# Editing a minibinder against a DUF2513 domain-containing protein

The target is a DUF2513 domain-containing protein: MKRDMDLIRRIALAIEELPPDEPLKDLPGVDAHVFALHAQWMQEAGLVTATLHPSNGREPADFAMIWRLTWNGCEFAEAVRSDTLWAKAKKQVIAPSSSWTFGVLTDWLKSEITNGLSKIAGS

The starting binder is: SSKAEAYARQRQVFDRLNELFSQGPDLDPNNPEALRRVEEQQRLIDRLEAFGDDASRRRAKAFRDALRHIVESNQ

Here is the predicted structure of the unmutated complex.
Amino acid sequence: MKRDMDLIRRIALAIEELPPDEPLKDLPGVDAHVFALHAQWMQEAGLVTATLHPSNGREPADFAMIWRLTWNGCEFAEAVRSDTLWAKAKKQVIAPSSSWTFGVLTDWLKSEITNGLSKIAGS
Amino acid sequence: SSKAEAYARQRQVFDRLNELFSQGPDLDPNNPEALRRVEEQQRLIDRLEAFGDDASRRRAKAFRDALRHIVESNQ
Repeated sequence: MKRDMDLIRRIALAIEELPPDEPLKDLPGVDAHVFALHAQWMQEAGLVTATLHPSNGREPADFAMIWRLTWNGCEFAEAVRSDTLWAKAKKQVIAPSSSWTFGVLTDWLKSEITNGLSKIAGS
Repeated sequence: SSKAEAYARQRQVFDRLNELFSQGPDLDPNNPEALRRVEEQQRLIDRLEAFGDDASRRRAKAFRDALRHIVESNQ
């Protein structure tokens, strides 16, 4: 299974809406195993802290509770909050015919946000 | 202060629960070590809930639901 970047975005934004002591355990329309695997990937990427099961590192997680975004997770959530910017990112960076990495995506998002601020200041 | 001590006790129970849930191997009903882990998890969940504050009760509920899911998935 490939990473679903729309789901990763959904998870990050949903965690922000929860109280700090309430974990995210599921999302509407998302199979439990898909949710858990993405939670595992997001923890590996340093975006969240989660309780995973199994947690032996050999197997995909089939259950997860996500407790919070990390600092980098908060940065990611802010970078992808805009529906318009996210649609642009999917078209220009995450395109099926492109080679991309998460680092390329985050650098591109940072550059686009910076350019947007320059346009506002230039007014 | 007694508030700082109470917070430290709550954090200690929460951290121990996270550690136990994060440990492998998978639960095996024929493995005595797995059974002891489940029993310790149950005791710590009860302790966490017994602190009585809303945050501890919500966390205890989350761990209890997680433990039930894991145990049922391995039966």

Every structure and every shift in binding described here is computed, not measured.

1. This variant puts tyrosine in place of Phe14, isoleucine in place of Ala66 and phenylalanine in place of His69. In the starting binder, Phe14 rests on target Trp67, Ala66 on target Phe63 and Met65, and His69 on target Phe63. Were the binder to take on these edits, the predicted result would be a loss of binding. No reliable bound arrangement emerges, so the cause is unclear. The starting binder remains the parent sequence.

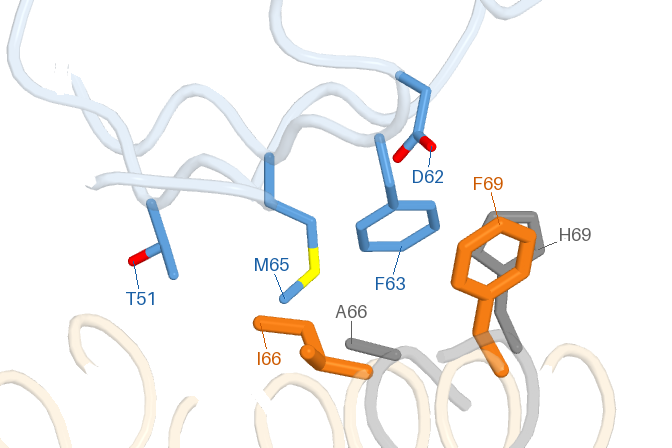
Isoleucine in place of Ala66 and phenylalanine in place of His69, with old side chains gray, new ones orange, and target Thr51, Asp62, Phe63 and Met65 blue. The close-ups each come from a single predicted structure, whose polar contacts are dashed; the text goes by what most predictions agree on, which may be fewer bonds.

2. Glycine goes in place of both Pro25, a loop residue with no steady target contact, and Ala66, which lies against target Phe63 and Met65. Carrying these edits, the binder is predicted to bind better than the parent sequence. Gly25 makes a backbone-to-backbone hydrogen bond with target Pro54, while Gly66 only grazes target Phe63. Binder Arg58 trades its salt bridge with target Asp21 for a hydrogen bond to the backbone of target Pro20. Glycine offers flexibility and an amide hydrogen that proline lacks, which may explain the gain, though neither edit is tested alone. Both are carried forward.

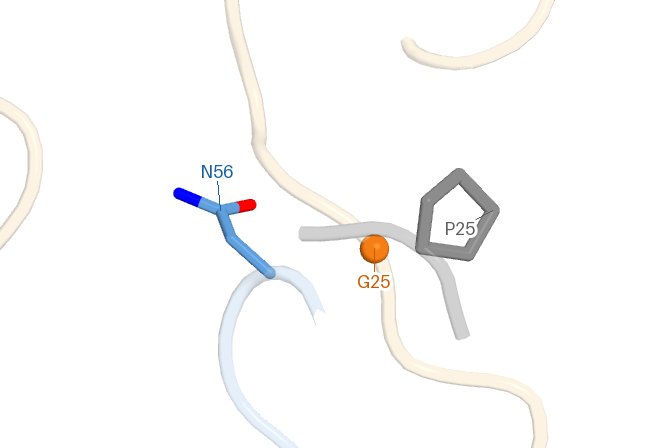
Glycine in place of Pro25 near target Asn56, with the old binder laid onto the new pose.

3. Next come serine in place of Asp26, lysine in place of Arg59 and serine in place of Ile70. Asp26 contacts target Asn56, Arg59 pairs with target Asp21 and leans on target Trp67, and Ile70 covers target His53 and Phe63. Predicted affinity falls far below that of the parent sequence, which stays. The complex is too uncertain to inspect, but lysine lacks arginine's flat guanidinium group and serine offers little packing surface.

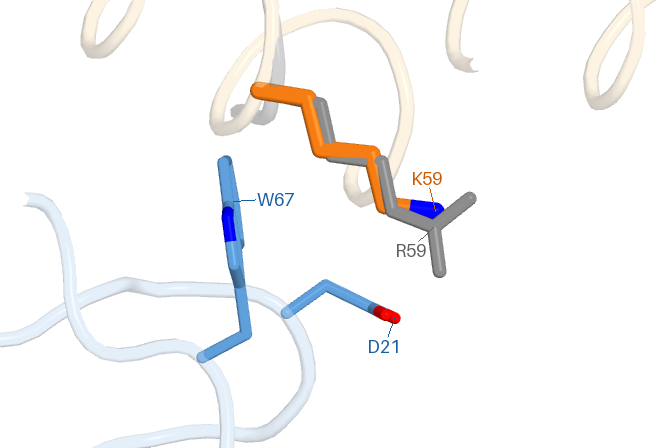
Lysine in place of Arg59, with target Asp21 and Trp67.

4. Asparagine goes in place of Gly25, the backbone partner of target Pro54, and phenylalanine in place of Arg59, which spans target Asp21 and Trp67. These edits are expected to lower affinity sharply, and are dropped. The binder has no dependable placement. Phenylalanine cannot form a salt bridge, although the loop edit could also be responsible.

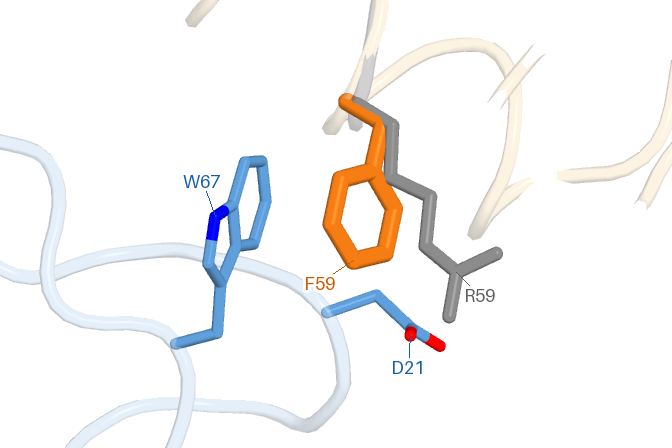
Phenylalanine in place of Arg59 beside target Asp21 and Trp67, with the variant laid onto the earlier pose.

5. This variant has tyrosine in place of Asp26, whose backbone hydrogen-bonds to target Asn56, and serine in place of Ala55, which sits against target Asp21. Were the binder to adopt both, predicted binding would be about the same. Tyr26 touches target Asn56 without the hydrogen bond, while binder Ser55 gains one to target Asp21. The effects may cancel, or both may be small. The parent sequence stands.

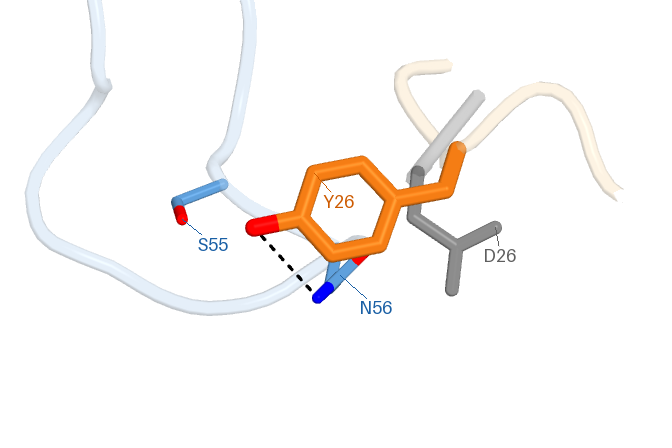
Tyrosine in place of Asp26, with target Ser55 and Asn56.

6. The edits are glutamine in place of Asn18, serine in place of Gly24 and methionine in place of Arg59. Asn18 hydrogen-bonds to target Thr51, Gly24 brushes target His53 and Pro54, and Arg59 engages target Asp21 and Trp67. Carrying them, the binder is severely impaired in modelled binding, so none is kept. Its position on the target is unresolved. Three different replacements of Arg59 have now fared badly, suggesting that arginine matters, though each came with other edits.

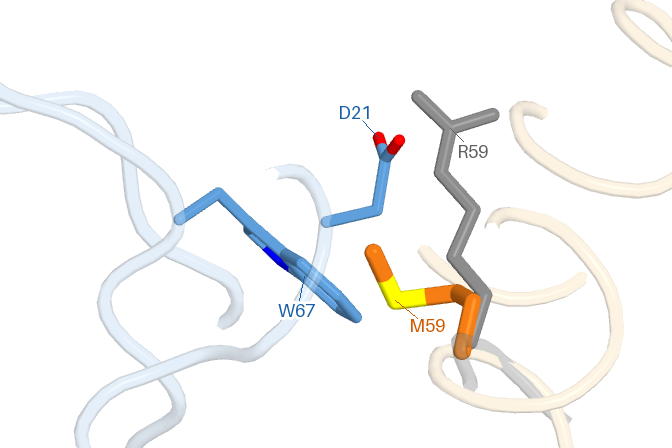
Methionine in place of Arg59 beside target Asp21 and Trp67, with the variant laid onto the earlier pose.

7. Tyrosine in place of Asp26 now comes with leucine in place of Ala34 and aspartate in place of Asn74. Of the old residues, only Asp26 steadily touches the target, at Asn56. Predicted affinity increases relative to the parent sequence. Asp74 hydrogen-bonds to target His53, while Tyr26 and Leu34 make no lasting contact. The binder also shifts: its Tyr7 reaches target Asp21 and its Arg11 reaches target Thr51 and Trp67, as its Phe14, Asn18 and Phe21 lose their earlier contacts on that patch. The carboxylate beside histidine plausibly helps, but so might the repositioning. All three edits enter the parent sequence.

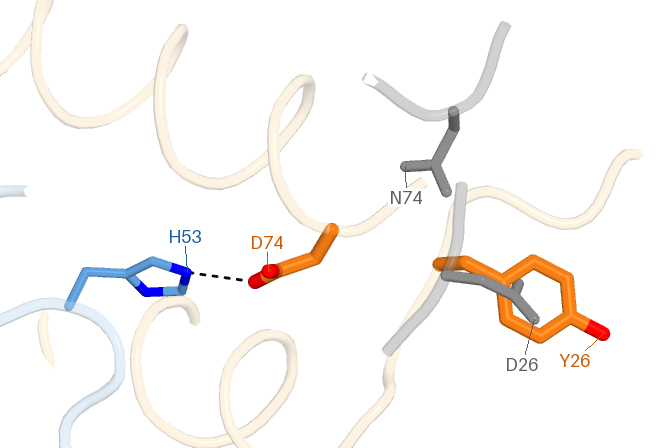
Tyrosine in place of Asp26 and aspartate in place of Asn74, with target His53 and the old binder laid onto the new pose.

8. In the first helix, tryptophan goes in place of Arg11 and asparagine in place of Asp15. Arg11 hydrogen-bonds to target Thr51 and lies on target Trp67, while Asp15 just reaches target Thr51. The pair is expected to lower affinity, and is not kept. Trp11 touches both target residues but makes no hydrogen bond, and Asn15 stays marginal. Aromatic bulk apparently does not repay the lost polar contact, although the changes in charge could also matter.

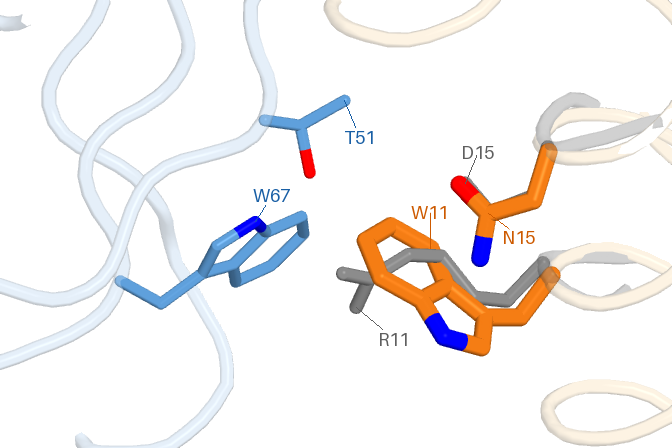
Tryptophan in place of Arg11 and asparagine in place of Asp15, with target Thr51 and Trp67.

9. The binder's third helix takes serine in place of Ala55, tyrosine in place of Phe63 and glutamate in place of Asp65. Ala55 now has no steady contact, binder Phe63 covers target Met65 and Trp67, and Asp65 pairs with target Lys25. Were the binder to take these on, the result would be a predicted improvement in binding. Binder Ser55 hydrogen-bonds to target Asp21, Tyr63 keeps the ring's contacts, and the longer Glu65 adds packing to the salt bridge. Binder Arg58 engages target Pro19 and Pro20 and binder Arg59 pairs with target Asp21, while Tyr7 and Arg11 let go. A closer fit to this charged target loop probably explains the gain. The variant becomes the parent sequence.

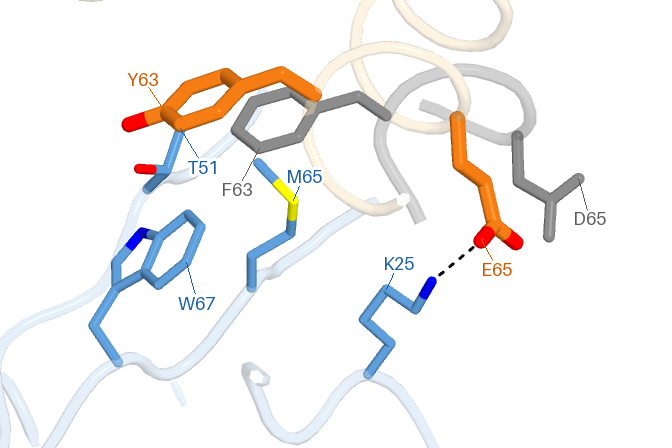
Tyrosine in place of Phe63 and glutamate in place of Asp65, with target Lys25, Met65 and Trp67.

10. Asparagine goes in place of Ser22, which nestles against target Pro54, Ser55 and Asn56, and glutamate in place of Arg58, which contacts target Pro19, Pro20 and Glu22. Carrying both, the binder is predicted to bind far more weakly, so the parent sequence stays. Asn22 still makes hydrogen bonds, but Glu58 puts negative charge beside target Glu22, and binder Ser55 and Arg59 lose their polar links to target Asp21. Repulsion from this acidic loop is the likelier cause.

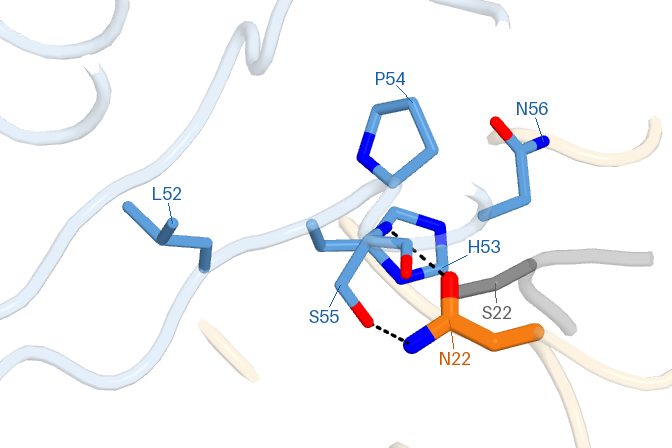
Asparagine in place of Ser22, with target Leu52 through Asn56.

11. This variant has tryptophan in place of Phe21, tyrosine in place of Arg58 and aspartate in place of Glu65. Phe21 grazes target His53, Arg58 holds the target loop around Pro20, and Glu65 pairs with target Lys25. Computed affinity is greatly decreased, and the edits are discarded. Trp21 settles on target His53 and Tyr58 on target Glu22, Pro23 and Lys25, but Asp65 has no stable partner, and binder Ser55 and Arg59 again lose their bonds to target Asp21. Extra aromatic packing seems a poor exchange for these polar pairings.

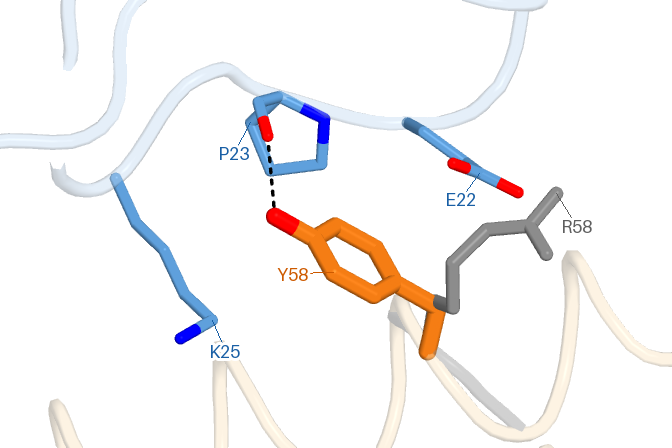
Tyrosine in place of Arg58 beside target Glu22, Pro23 and Lys25, with the old binder laid onto the new pose.

12. The binder takes glutamate in place of Arg9, serine in place of Asn18 and alanine in place of Ser55. Arg9 has no steady contact, Asn18 now hydrogen-bonds to target His53 and the Leu52 backbone, and Ser55 bonds to target Asp21. These edits are expected to lower affinity greatly, and are set aside. Ser18 reaches only target His53, Ala55 lacks the bonding hydroxyl, and binder Arg59 loses its salt bridge. Weakening both polar patches at once probably accounts for the drop.

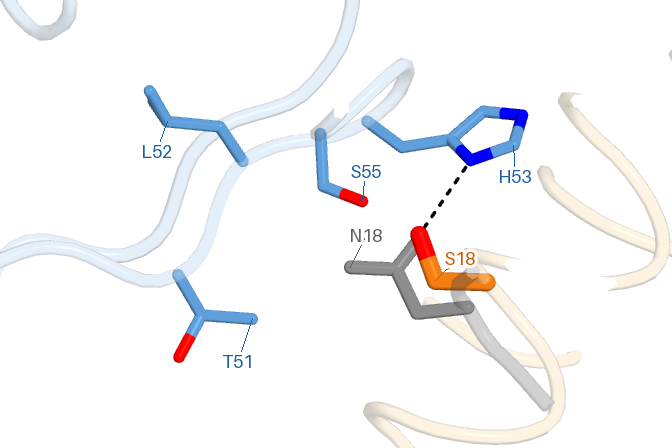
Serine in place of Asn18, with target Thr51, Leu52, His53 and Ser55.

13. Methionine goes in place of Phe14, tyrosine in place of Phe21 and alanine in place of Ile70. Phe14 rests on target Thr51, and Ile70 on target His53, which Phe21 only skims. Were the binder to accept these, the predicted result would be a large loss of binding, so the parent sequence is retained. No trustworthy complex is obtained, leaving lost packing at positions 14 and 70 as only a guess.

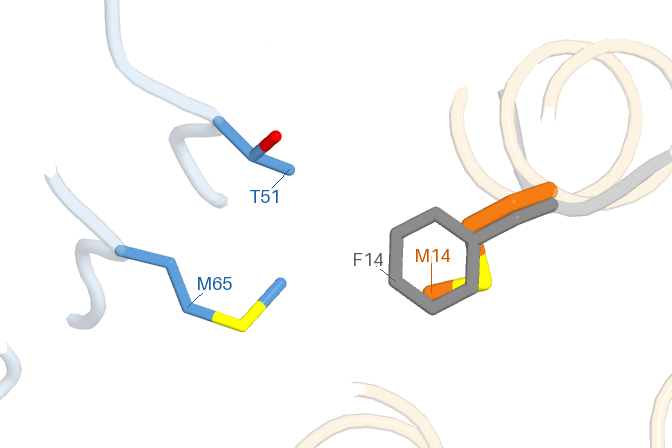
Methionine in place of Phe14 near target Thr51 and Met65, with the variant laid onto the earlier pose.

14. Lysine goes in place of Phe14, the neighbour of target Thr51, and tyrosine in place of His69, which touches target His53 and Phe63 and hydrogen-bonds to target Asp62. With these edits, the binder is heavily impaired in predicted binding, and neither is kept. Lys14 finds no steady partner, Tyr69 retains only target Phe63, and the binder shifts, pulling its Asn18 from target Leu52 and His53. Lysine may be a poor substitute for the ring's packing, and tyrosine too long to reproduce histidine's hydrogen bond.

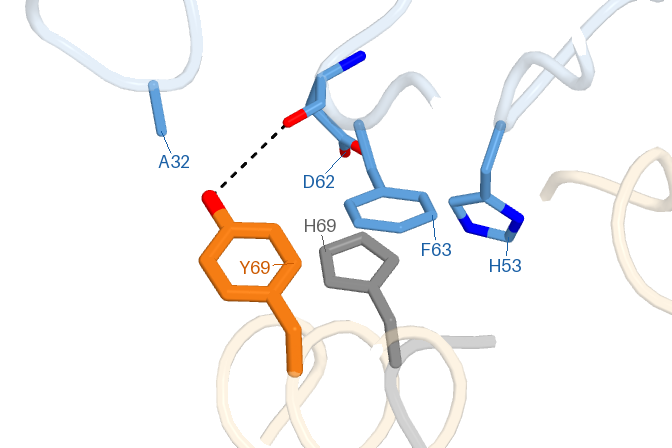
Tyrosine in place of His69, with target His53, Asp62 and Phe63.

15. The edits are threonine in place of Asn18, histidine in place of Phe21 and asparagine in place of Ser73. Asn18 bonds to target Leu52 and His53, while the other two lightly touch that histidine. Modelled affinity is far below that of the parent sequence, which stays. The docking is uncertain, but short, branched threonine may be unable to make asparagine's hydrogen bonds.

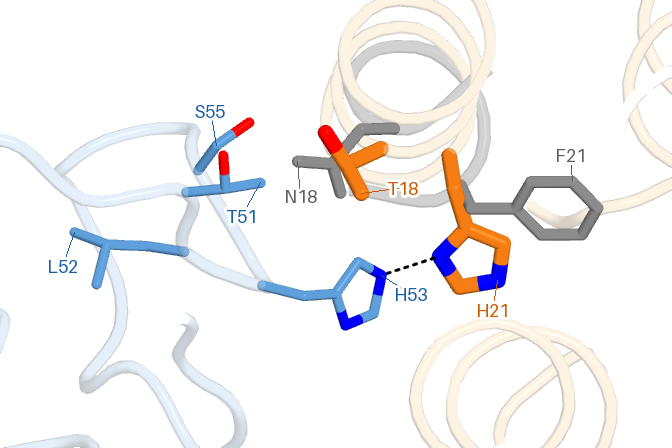
Threonine in place of Asn18 and histidine in place of Phe21, with target Thr51, Leu52, His53 and Ser55.

16. The binder receives aspartate in place of Asn18, alanine in place of Ser55 and serine in place of Ala62. Asn18 bonds to target Leu52 and His53, Ser55 bonds to target Asp21, and Ala62 tucks against target Pro23 and Trp67. These edits are expected to lower affinity steeply, and are not adopted. Without a credible bound structure, the reason is conjecture: the first two remove hydrogen-bond donors, and the third puts a hydroxyl into a nonpolar contact.

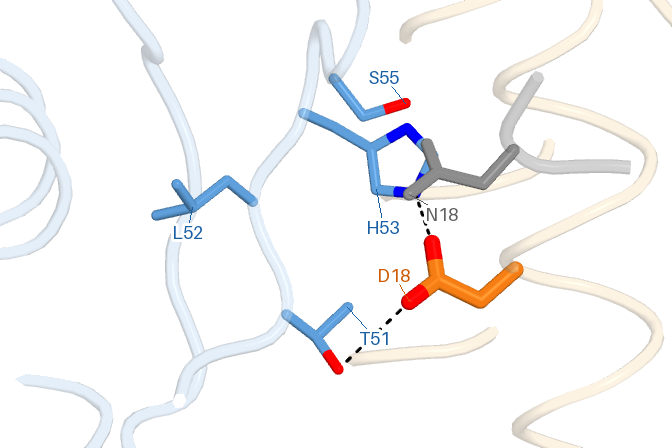
Aspartate in place of Asn18, with target Thr51, Leu52, His53 and Ser55.

The best design overall is variant 9, which has a confidently modelled interface and is predicted to bind far better than the starting binder. It carries Gly25, Tyr26, Leu34, Ser55, Tyr63, Glu65, Gly66 and Asp74.

Its sequence is: SSKAEAYARQRQVFDRLNELFSQGGYLDPNNPELLRRVEEQQRLIDRLEAFGDDSSRRRAKAYREGLRHIVESDQ

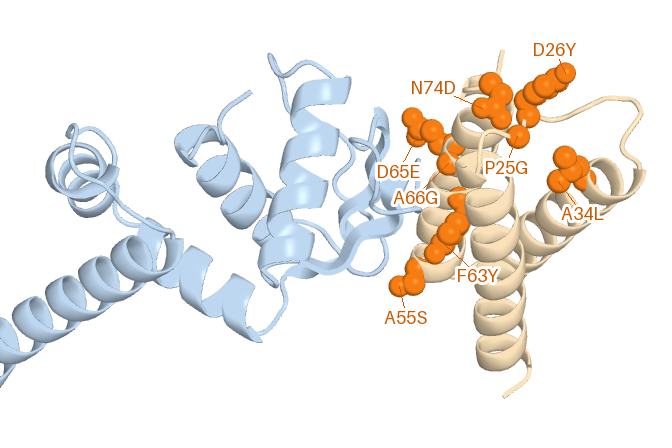
The whole final complex, with the target pale blue, the binder pale orange and side chains that differ from the start as orange spheres.

The predictions favor a binder whose third helix complements the target's charged loop from Pro19 to Lys25. That means serine at 55 and arginine at 59 for target Asp21, arginine at 58 for the backbone of target Pro20, and glutamate at 65 for target Lys25. Alongside these, a small nonpolar residue at 62 and an aromatic ring at 63 cover target Pro23, Met65 and Trp67. Histidine at 69 and isoleucine at 70 together meet target His53, Asp62 and Phe63.

On the first helix, the predictions favor phenylalanine at 14 against target Thr51, with asparagine at 18 and serine at 22 hydrogen-bonding along target Leu52 to Asn56. Glycines at binder positions 25 and 66 are favored as a pair.

They disfavor replacing either of the arginines at 58 and 59, placing an acid beside target Glu22, altering binder Asn18, and trading polar pairings for aromatic bulk. Because every variant combines edits, each single-position preference remains an inference.